User: How can a nanobody grip a site that mixes greasy side chains with lysines and an exposed backbone edge? The target is a DUF1971 domain-containing protein from Pseudomonadota.

Target: MTAPYKSTPQFTENSLPDALRNAHNTKEGVWGLLVVEEGTVRLVFHDPARTIHVRPDQPAVIPPQAIHHVEIDGPMRMHVEFYQSEPSPPVA

Starting nanobody: EVQLVESGGGLVQPGRSLTLSCAASGFTFDGYLNGWYRQAPGKQRELVAAIIDEFIFYADSVKGRFTISRDNAKNSIYLQMNSLRPEDTALYYCAARDPYTGLSYWGQGTQVTVSS

In silico complex, binder last:
Amino acid sequence: MTAPYKSTPQFTENSLPDALRNAHNTKEGVWGLLVVEEGTVRLVFHDPARTIHVRPDQPAVIPPQAIHHVEIDGPMRMHVEFYQSEPSPPVA
Amino acid sequence: EVQLVESGGGLVQPGRSLTLSCAASGFTFDGYLNGWYRQAPGKQRELVAAIIDEFIFYADSVKGRFTISRDNAKNSIYLQMNSLRPEDTALYYCAARDPYTGLSYWGQGTQVTVSS
């Protein structure tokens, strides 16, 4: 597994930007990995529609340009790591 | 000293294009939550487009017509506005938010008027 070339700051339920709670995507060729440090979040993809419940032991892959948003059910901490190729998260 | 300076606004006919520019000093856009906002008379300020690290957001009303970009070498963000409509008429603001402190910095705004 390669290291990410960039990461967001850590976000909480109080600091997650509104843009990320609405439909958005990564730039062309950029893979994301949603990592939850505490709590859970829902990663909601729009086409095809599907929802991933992301927990601390199960980071979720965001493919390039995939339209998605994040939903929150309570206290949490998360960040997103960025890769130029598909990440392969370690087995927990 | 933090400064955000917008440019590129003007009066244009419907269907035309404009490019807005925003140059920052006193901080680096790449580490901040960056966006273009607009406020039409009598309306609330709304987020039009944002770059957050490698994420790109567009409001539904501008998707497919507007493109946000960032040039880290020039420490600037841009908004390419194509197929302009009268309802795009607004004062456009460049903004950046420190992700750690939550402190937001705003430009003075540049007026875009779309009219026959």
């Amino acid at each position: 597994m390669t290291a990410p070339y960039k990461s967001t700051p850590q976000f909480t339920e109080n600091s997650l930007p509104d843009a990320l709670r609405n439909a958005h995507n990564t730039k062309e060729g950029v893979w994301g990995l949603l990592v939850v440090e505490e709590g859970t979040v829902r990663l909601v993809f729009h086409d095809p529609a599907r929802t991933i419940h992301v927990r601390p032991d199960q980071p979720a892959v965001i493919p390039p340009q995939a339209i998605h948003h994040v939903e929150i059910d309570g206290p949490m901490r998360m960040h997103v790591e960025f890769y130029q190729s598909e990440p392969s998260p370690p087995v927990a | 000293e933090v400064q955000l300076v917008e440019s590129g606004g003007g009066l244009v006919q419907p269907g035309r294009s404009l490019t807005l520019s925003c140059a920052a000093s006193g901080f680096t856009f790449d580490g901040y939550l960056n966006g273009w906002y607009r406020q039409a008379p009598g309306k609330q300020r709304e987020l039009v487009a944002a770059i957050i690290d490698e994420f790109i957001f567009y409001a539904d009303s501008v998707k497919g017509r507007f493109t946000i970009s960032r040039d880290n070498a020039k420490n600037s963000i841009y908004l390419q506005m194509n197929s302009l409509r009268p309802e795009d008429t607004a004062l456009y603001y460049c903004a950046a938010r420190d992700p750690y402190t939550g402190l937001s910095y705003w430009g003075q705004g540049t007026q875009v008027t779309v009219s026959s």

Advisor: It must cover nonpolar surface while giving buried polar groups partners. All structures and outcomes here are computed, not measured. Numbering runs sequentially along each chain, and mutations always belong to the binder.

User: Take F55I/I56L/F57I, in CDR2. Phe55 fills a target pocket lined by Leu20, His24, Thr26, Ile62, His68, Val80 and Phe82. Ile56 pairs backbones with target Asn25, and Phe57 touches target Ala19, Asn22 and His24.

Advisor: Predicted affinity decreases, so the start remains the incumbent, our best design so far. The backbone hydrogen bond survives, but Ile55 reaches only target Leu20, His24 and Phe82, perhaps underfilling the pocket.

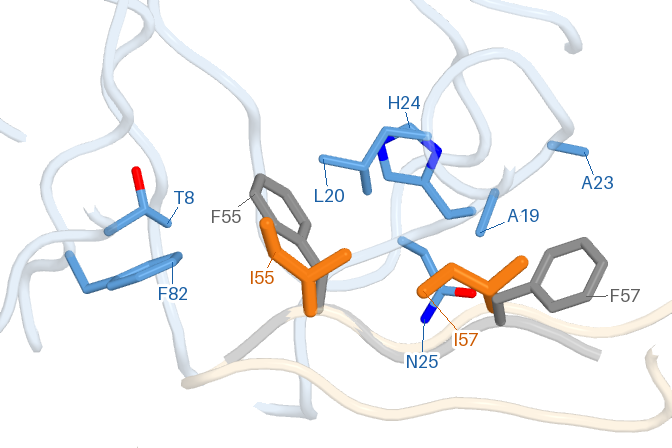
F55I/F57I near target Leu20 and His24, with old side chains gray, new ones orange and target residues blue. Here and below, any dashes link polar atoms that lie close in one sampled model; the description keeps to bonds found in a majority of the models.

User: What about D30T/I56Y/F57L? Besides changing those CDR2 positions, it replaces CDR1's Asp30, salt-bridged to target Lys6.

Advisor: This candidate decreases predicted affinity. That bridge disappears, as do binder Glu54's bonds to target Lys27, suggesting a cost in polar pairing.

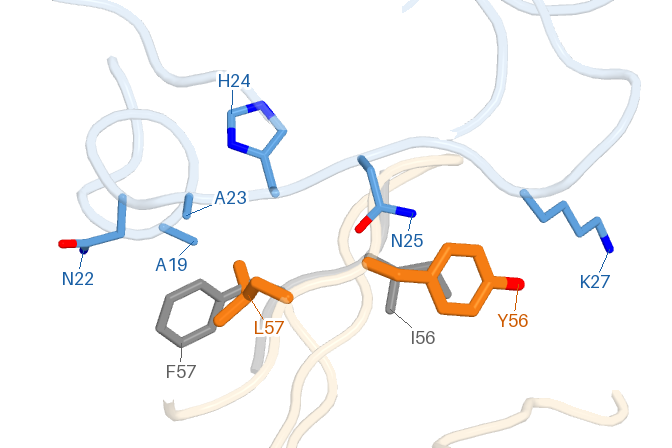
I56Y/F57L beside target Ala19, His24 and Lys27.

User: And D53V/R97H? Asp53 bridges to target Lys6 and touches Thr8 and Phe82; CDR3's Arg97 grazes target Ser15.

Advisor: Predicted affinity increases, and both mutations carry forward. Val53 keeps those neighbours without the bridge, His97 makes no lasting contact, and binder Glu54 gains a hydrogen bond to target Tyr5. Valine may be easier to bury beside an aromatic ring, though neither mutation is isolated.

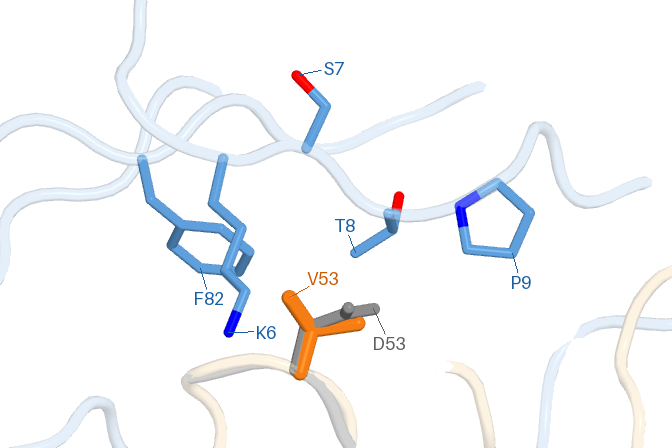
D53V beside target Lys6, Thr8 and Phe82.

User: How does V53Y/F55I/I56D fare, replacing that valine, the pocket residue and the isoleucine against target Lys27?

Advisor: Predicted affinity decreases sharply, and no reliable bound arrangement emerges, so contacts cannot explain why.

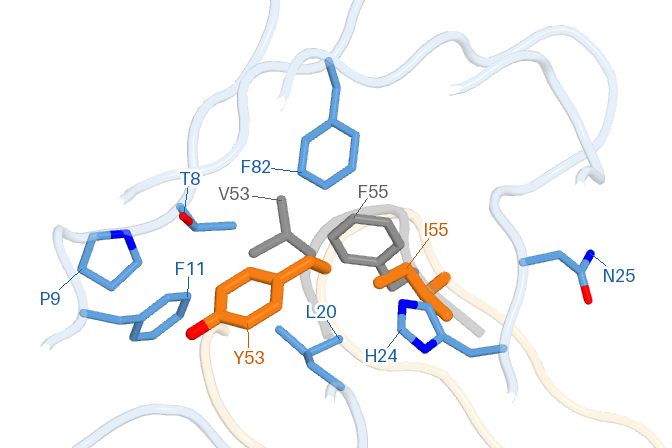
V53Y/F55I with target Thr8, Leu20 and Phe82.

User: Consider I56L/F57Y/P99F. The old residues touch target Lys27, Ala19 and Pro9, respectively.

Advisor: It becomes the incumbent, with increased predicted affinity. Those contacts persist, while Phe99 in CDR3 also reaches target Phe11. Added aromatic contact may help, but any of these mutations could contribute.

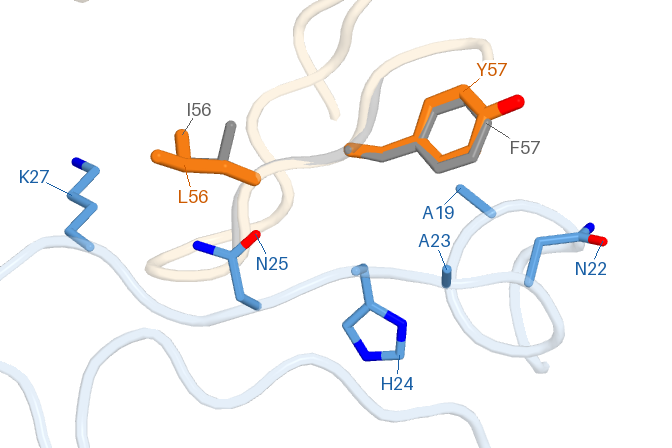
I56L/F57Y near target Ala19, Asn25 and Lys27.

User: What of F55L/F99G/Y100L? Phe55 occupies the pocket, while Phe99 and Tyr100 rest against target Pro9.

Advisor: Predicted affinity decreases. Leu55 retains target Leu20, His24, Thr26 and Phe82, but both CDR3 positions disengage, which plausibly explains the loss.

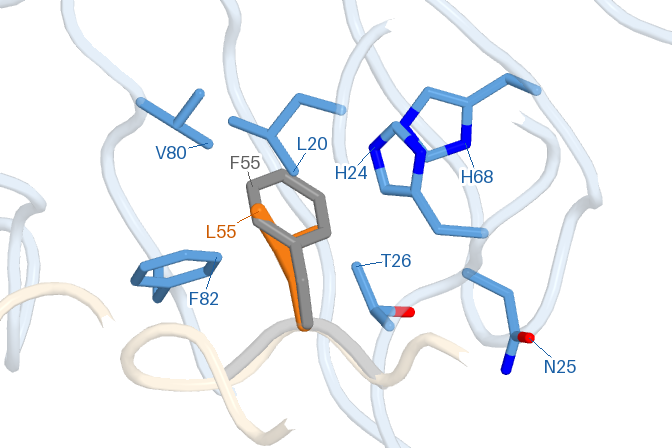
F55L among target Leu20, His24 and Phe82.

User: And L33W/V53W/Y57Q? Leu33 meets target Pro17, Val53 target Lys6, and Tyr57 target Ala19.

Advisor: The result is a decrease in predicted affinity. Each of those contacts goes, although Trp53 spreads toward target Phe11 and Gln57 bonds to target Ala23's backbone. The bulky tryptophans may disturb the fit.

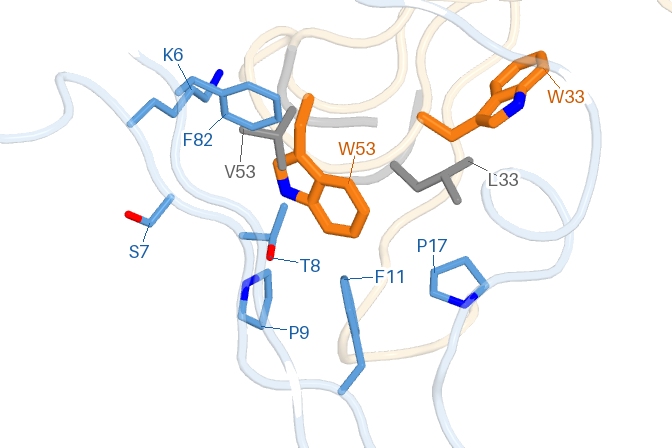
L33W/V53W near target Pro9, Phe11 and Pro17.

User: E54N/Y57T changes that tyrosine and Glu54, which forms salt bridges with target Lys6 and Lys27. What follows?

Advisor: Predicted affinity decreases greatly. Asn54 preserves the hydrogen bonds but neither bridge, while Thr57 trades target Ala19 for Ala23's backbone. Losing the negative charge between lysines is a likely cause.

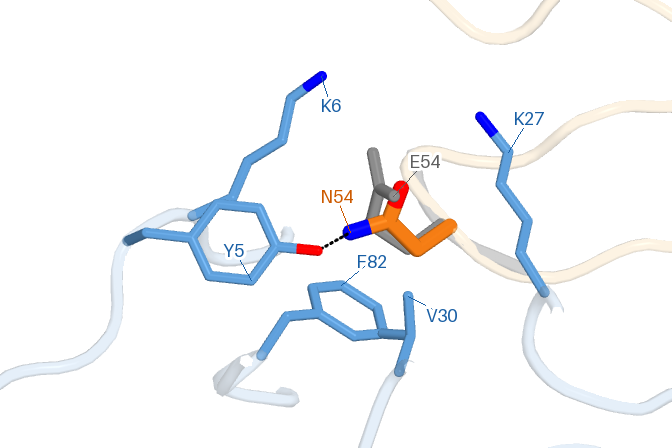
E54N with target Tyr5, Lys6 and Lys27.

User: Take V53Y/E54M/F99Y, replacing that glutamate, the valine beside target Lys6 and the ring on target Pro9 and Phe11.

Advisor: Here predicted affinity decreases. Met54 fits among the same neighbours but cannot form salt bridges, Tyr53 shifts toward target Pro9, and Tyr99 only brushes target Ser15. Shape alone apparently cannot replace charge, though the other changes confound this.

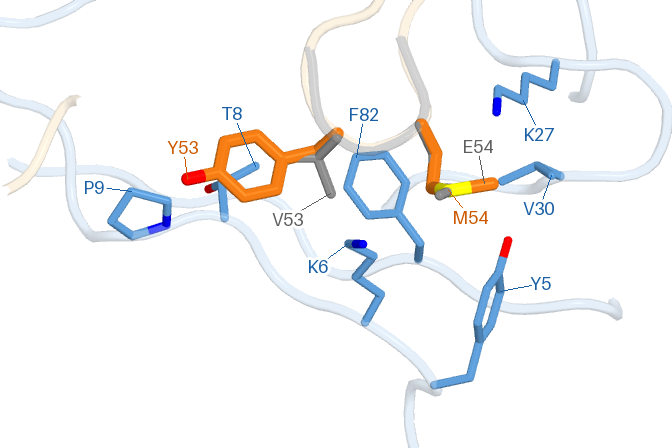
V53Y/E54M near target Lys6, Pro9 and Lys27.

User: What about E54W/L56H/Y57W, where the incumbent contacts target Lys6, Asn25 and Ala19, respectively?

Advisor: A large decrease in predicted affinity follows, with no dependable docking. Lost charge and crowding are possible reasons, but there are no contacts to check.

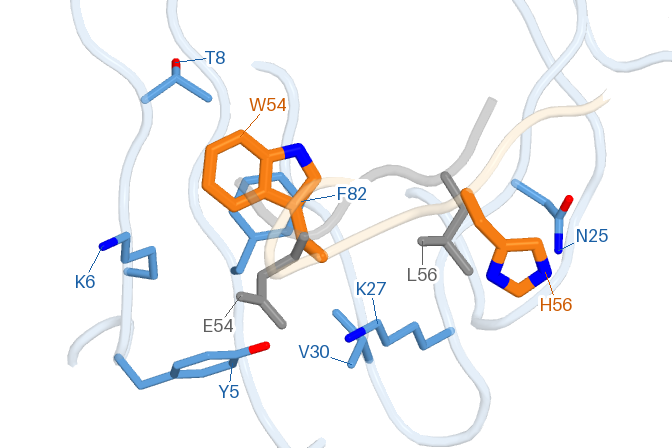
E54W/L56H with target Lys6, Asn25 and Lys27.

User: And F55S/L56H, at the pocket and the neighbouring backbone pairing?

Advisor: Predicted affinity decreases steeply, again without a trustworthy complex. Small, polar serine probably suits the greasy pocket poorly.

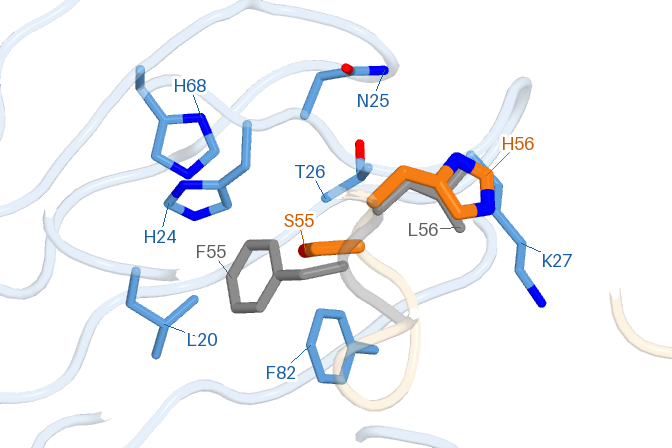
F55S/L56H with target Leu20, Asn25 and Phe82.

User: Consider L33Y/F55I/Y100F, whose original residues engage target Pro17, the pocket and target Pro9.

Advisor: This decreases predicted affinity. Both proline contacts hold, but Ile55 loses target Thr26, Ile62, His68 and Val80, making it the likeliest culprit.

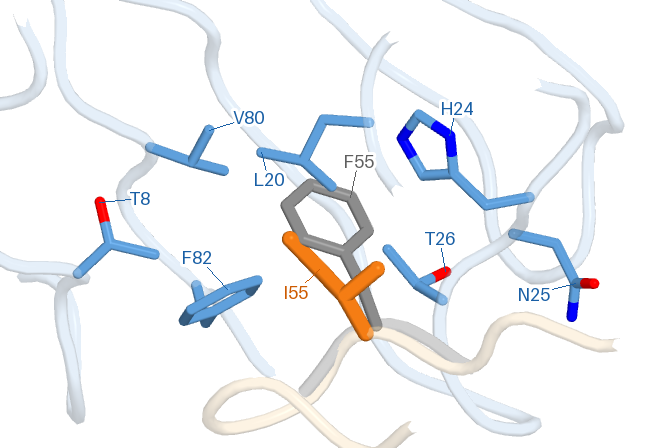
F55I near target Leu20, Thr26 and Val80.

User: How about F55L/F99P/Y100R? It changes the pocket residue and the CDR3 rings lying against target Pro9.

Advisor: Predicted affinity increases, making this candidate the incumbent. Leu55 keeps target Thr26, which isoleucine misses. Pro99 touches target Phe11 and Arg100 target Pro9, so CDR3 stays engaged, unlike in the earlier F55L candidate. Binder Ile52 also gains target Phe11, and framework Arg70 no longer sits near the target lysines. Better overall seating may outweigh a less completely filled pocket.

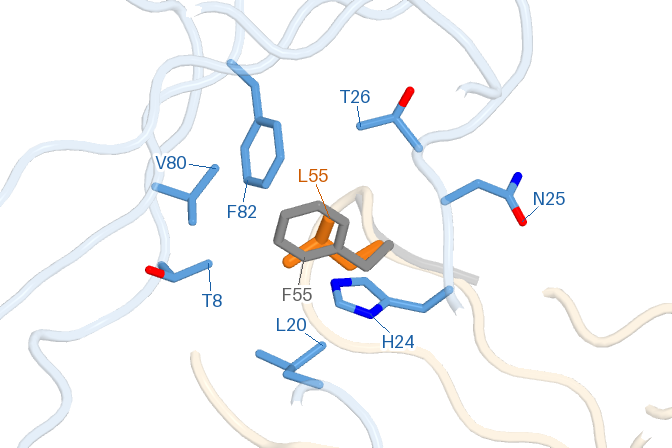
F55L among target Leu20, Thr26 and Phe82.

User: What does V53Y/L55I/L56I do? These residues currently touch target Ser7, Thr26 and Lys27, respectively.

Advisor: It markedly decreases predicted affinity. The target Ser7 and Thr26 contacts vanish, binder Ile52 and Pro99 leave target Phe11, and binder Arg70 approaches the lysines again. Tyrosine's bulk or isoleucine's branching near the backbone may shift the loop.

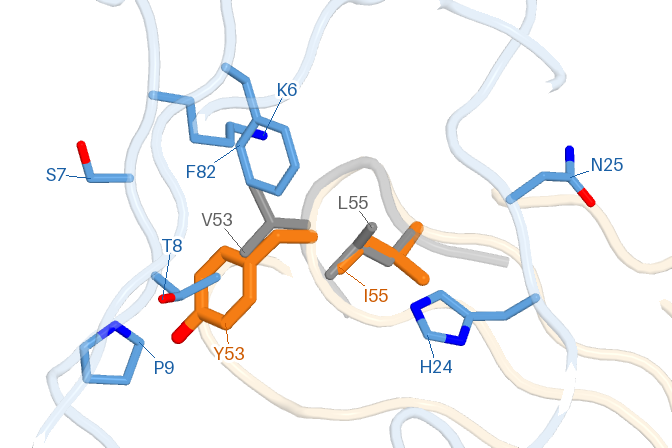
V53Y/L55I near target Ser7, His24 and Phe82.

User: And L55F/G102L? Leu55 sits in the pocket; CDR3's Gly102 has no regular partner.

Advisor: Predicted affinity decreases. Phe55 regains the fuller pocket contacts and Leu102 stays free, but binder Ile52 loses target Phe11, Arg100 loses target Pro9, and Arg70 nears the target lysines. Filling the pocket may compromise the fit elsewhere.

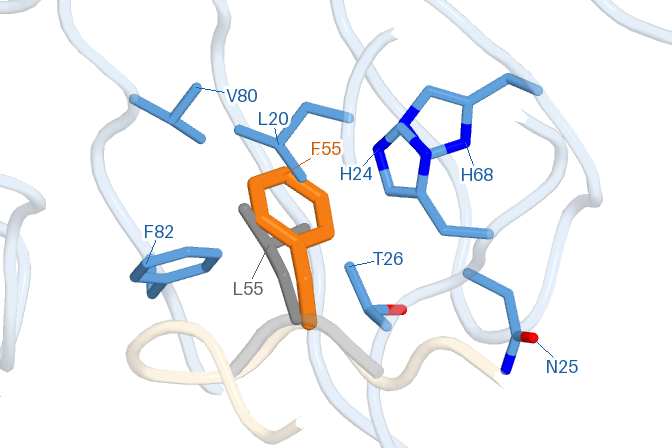
L55F among target Leu20, His68 and Val80.

User: Take G31L/L33K in CDR1, where Gly31 skims target Pro9 and Leu33 leans on target Pro17.

Advisor: Predicted affinity decreases substantially. Leu31 finds no stable partner, Lys33 hardly reaches the proline, and binder Ile52 and Pro99 lose target Phe11. Lysine probably matches this nonpolar patch poorly.

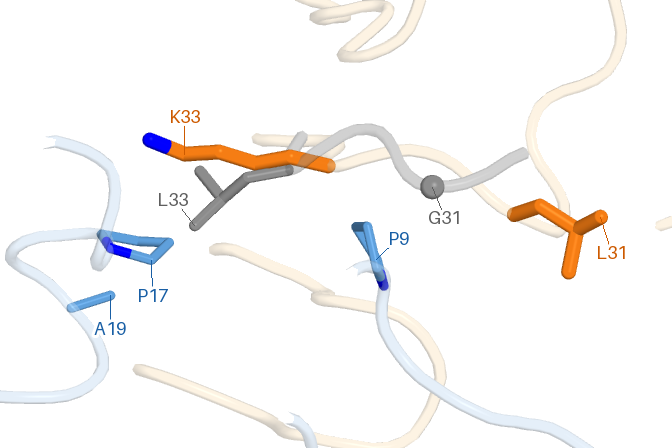
G31L/L33K near target Pro9 and Pro17.

User: What about F29I/G31N/G102K? Only Gly31 has even a light contact, with target Pro9.

Advisor: There is a decrease in predicted affinity, although Lys102 gains a hydrogen bond to target Asn14's backbone. The contacts leave this unexplained.

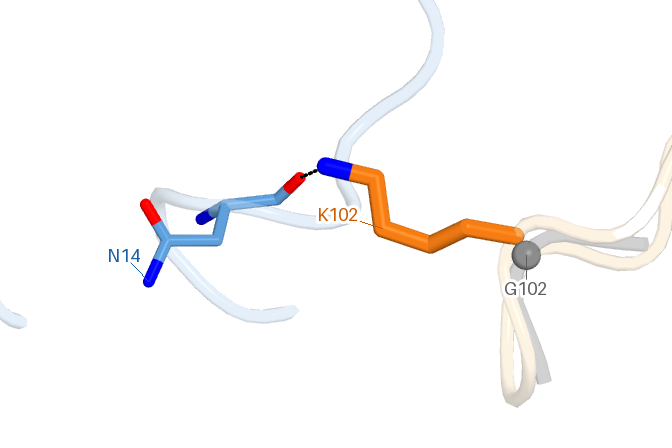
G102K beside target Asn14.

User: And G31D/V53E/L56Q, replacing residues next to target Pro9, Ser7 and Lys27?

Advisor: Predicted affinity decreases strongly, despite Glu53 bridging to target Lys6 and Asp31 settling against target Pro9. Gln56 keeps its backbone bond but leaves target Lys27. Stripping water from these polar groups may cost more than their contacts repay.

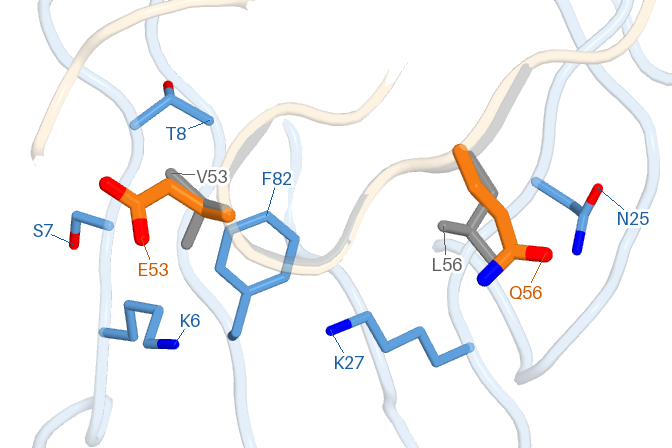
V53E/L56Q near target Lys6, Asn25 and Lys27.

User: How does E54T/L55G fare, changing the lysine-bridging glutamate and the pocket leucine?

Advisor: It brings a large decrease in predicted affinity, with no credible placement. Presumably charge pairing and pocket filling are both lost.

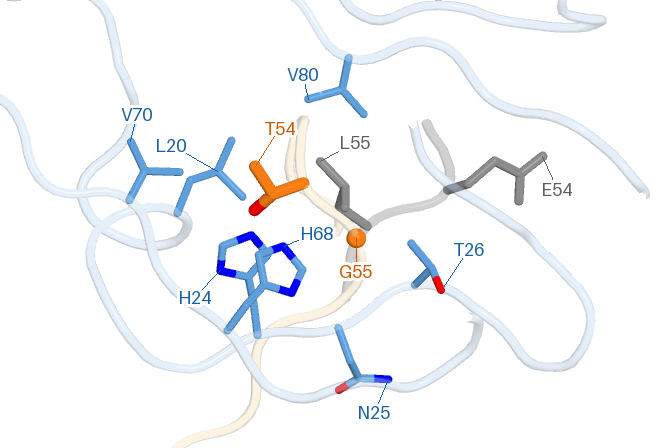
E54T/L55G laid onto the incumbent's pose, near target Leu20, His24 and Thr26.

User: Which design comes out best overall?

Advisor: The one carrying D53V/F55L/I56L/F57Y/R97H/Y100R, whose predicted affinity is greatly increased over the start, with a confidently modelled interface.

Its sequence: EVQLVESGGGLVQPGRSLTLSCAASGFTFDGYLNGWYRQAPGKQRELVAAIIVELLYYADSVKGRFTISRDNAKNSIYLQMNSLRPEDTALYYCAAHDPRTGLSYWGQGTQVTVSS

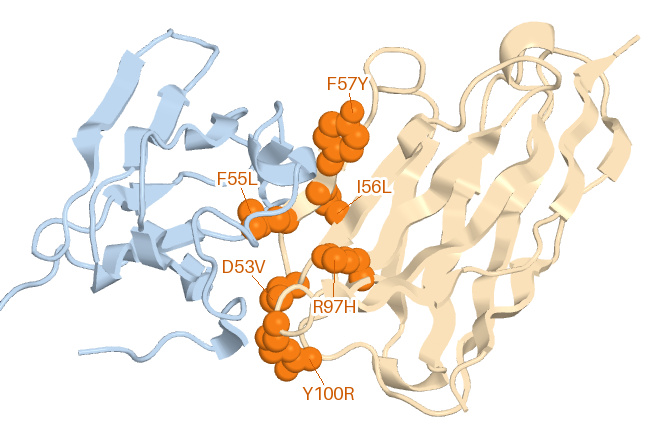
The final complex, with target pale blue, binder pale orange and side chains differing from the start as orange spheres.

User: What does this target want from a binder?

Advisor: The predictions favor an interface centred on CDR2, although grouped mutations make individual preferences tentative. They favor compact, nonpolar Val53, negative Glu54 between target Lys6 and Lys27, Leu55 in the pocket, Leu56 pairing backbones with target Asn25, and aromatic Tyr57 on target Ala19. Around these, binder Leu33, Ile52, Pro99 and Arg100 should keep target Pro17, Phe11 and Pro9 covered.

They disfavor bulky or acidic residues at binder position 53, losing the charge at 54, isoleucine or tiny residues at 55, lysine at 33, and bringing Arg70 near the target lysines.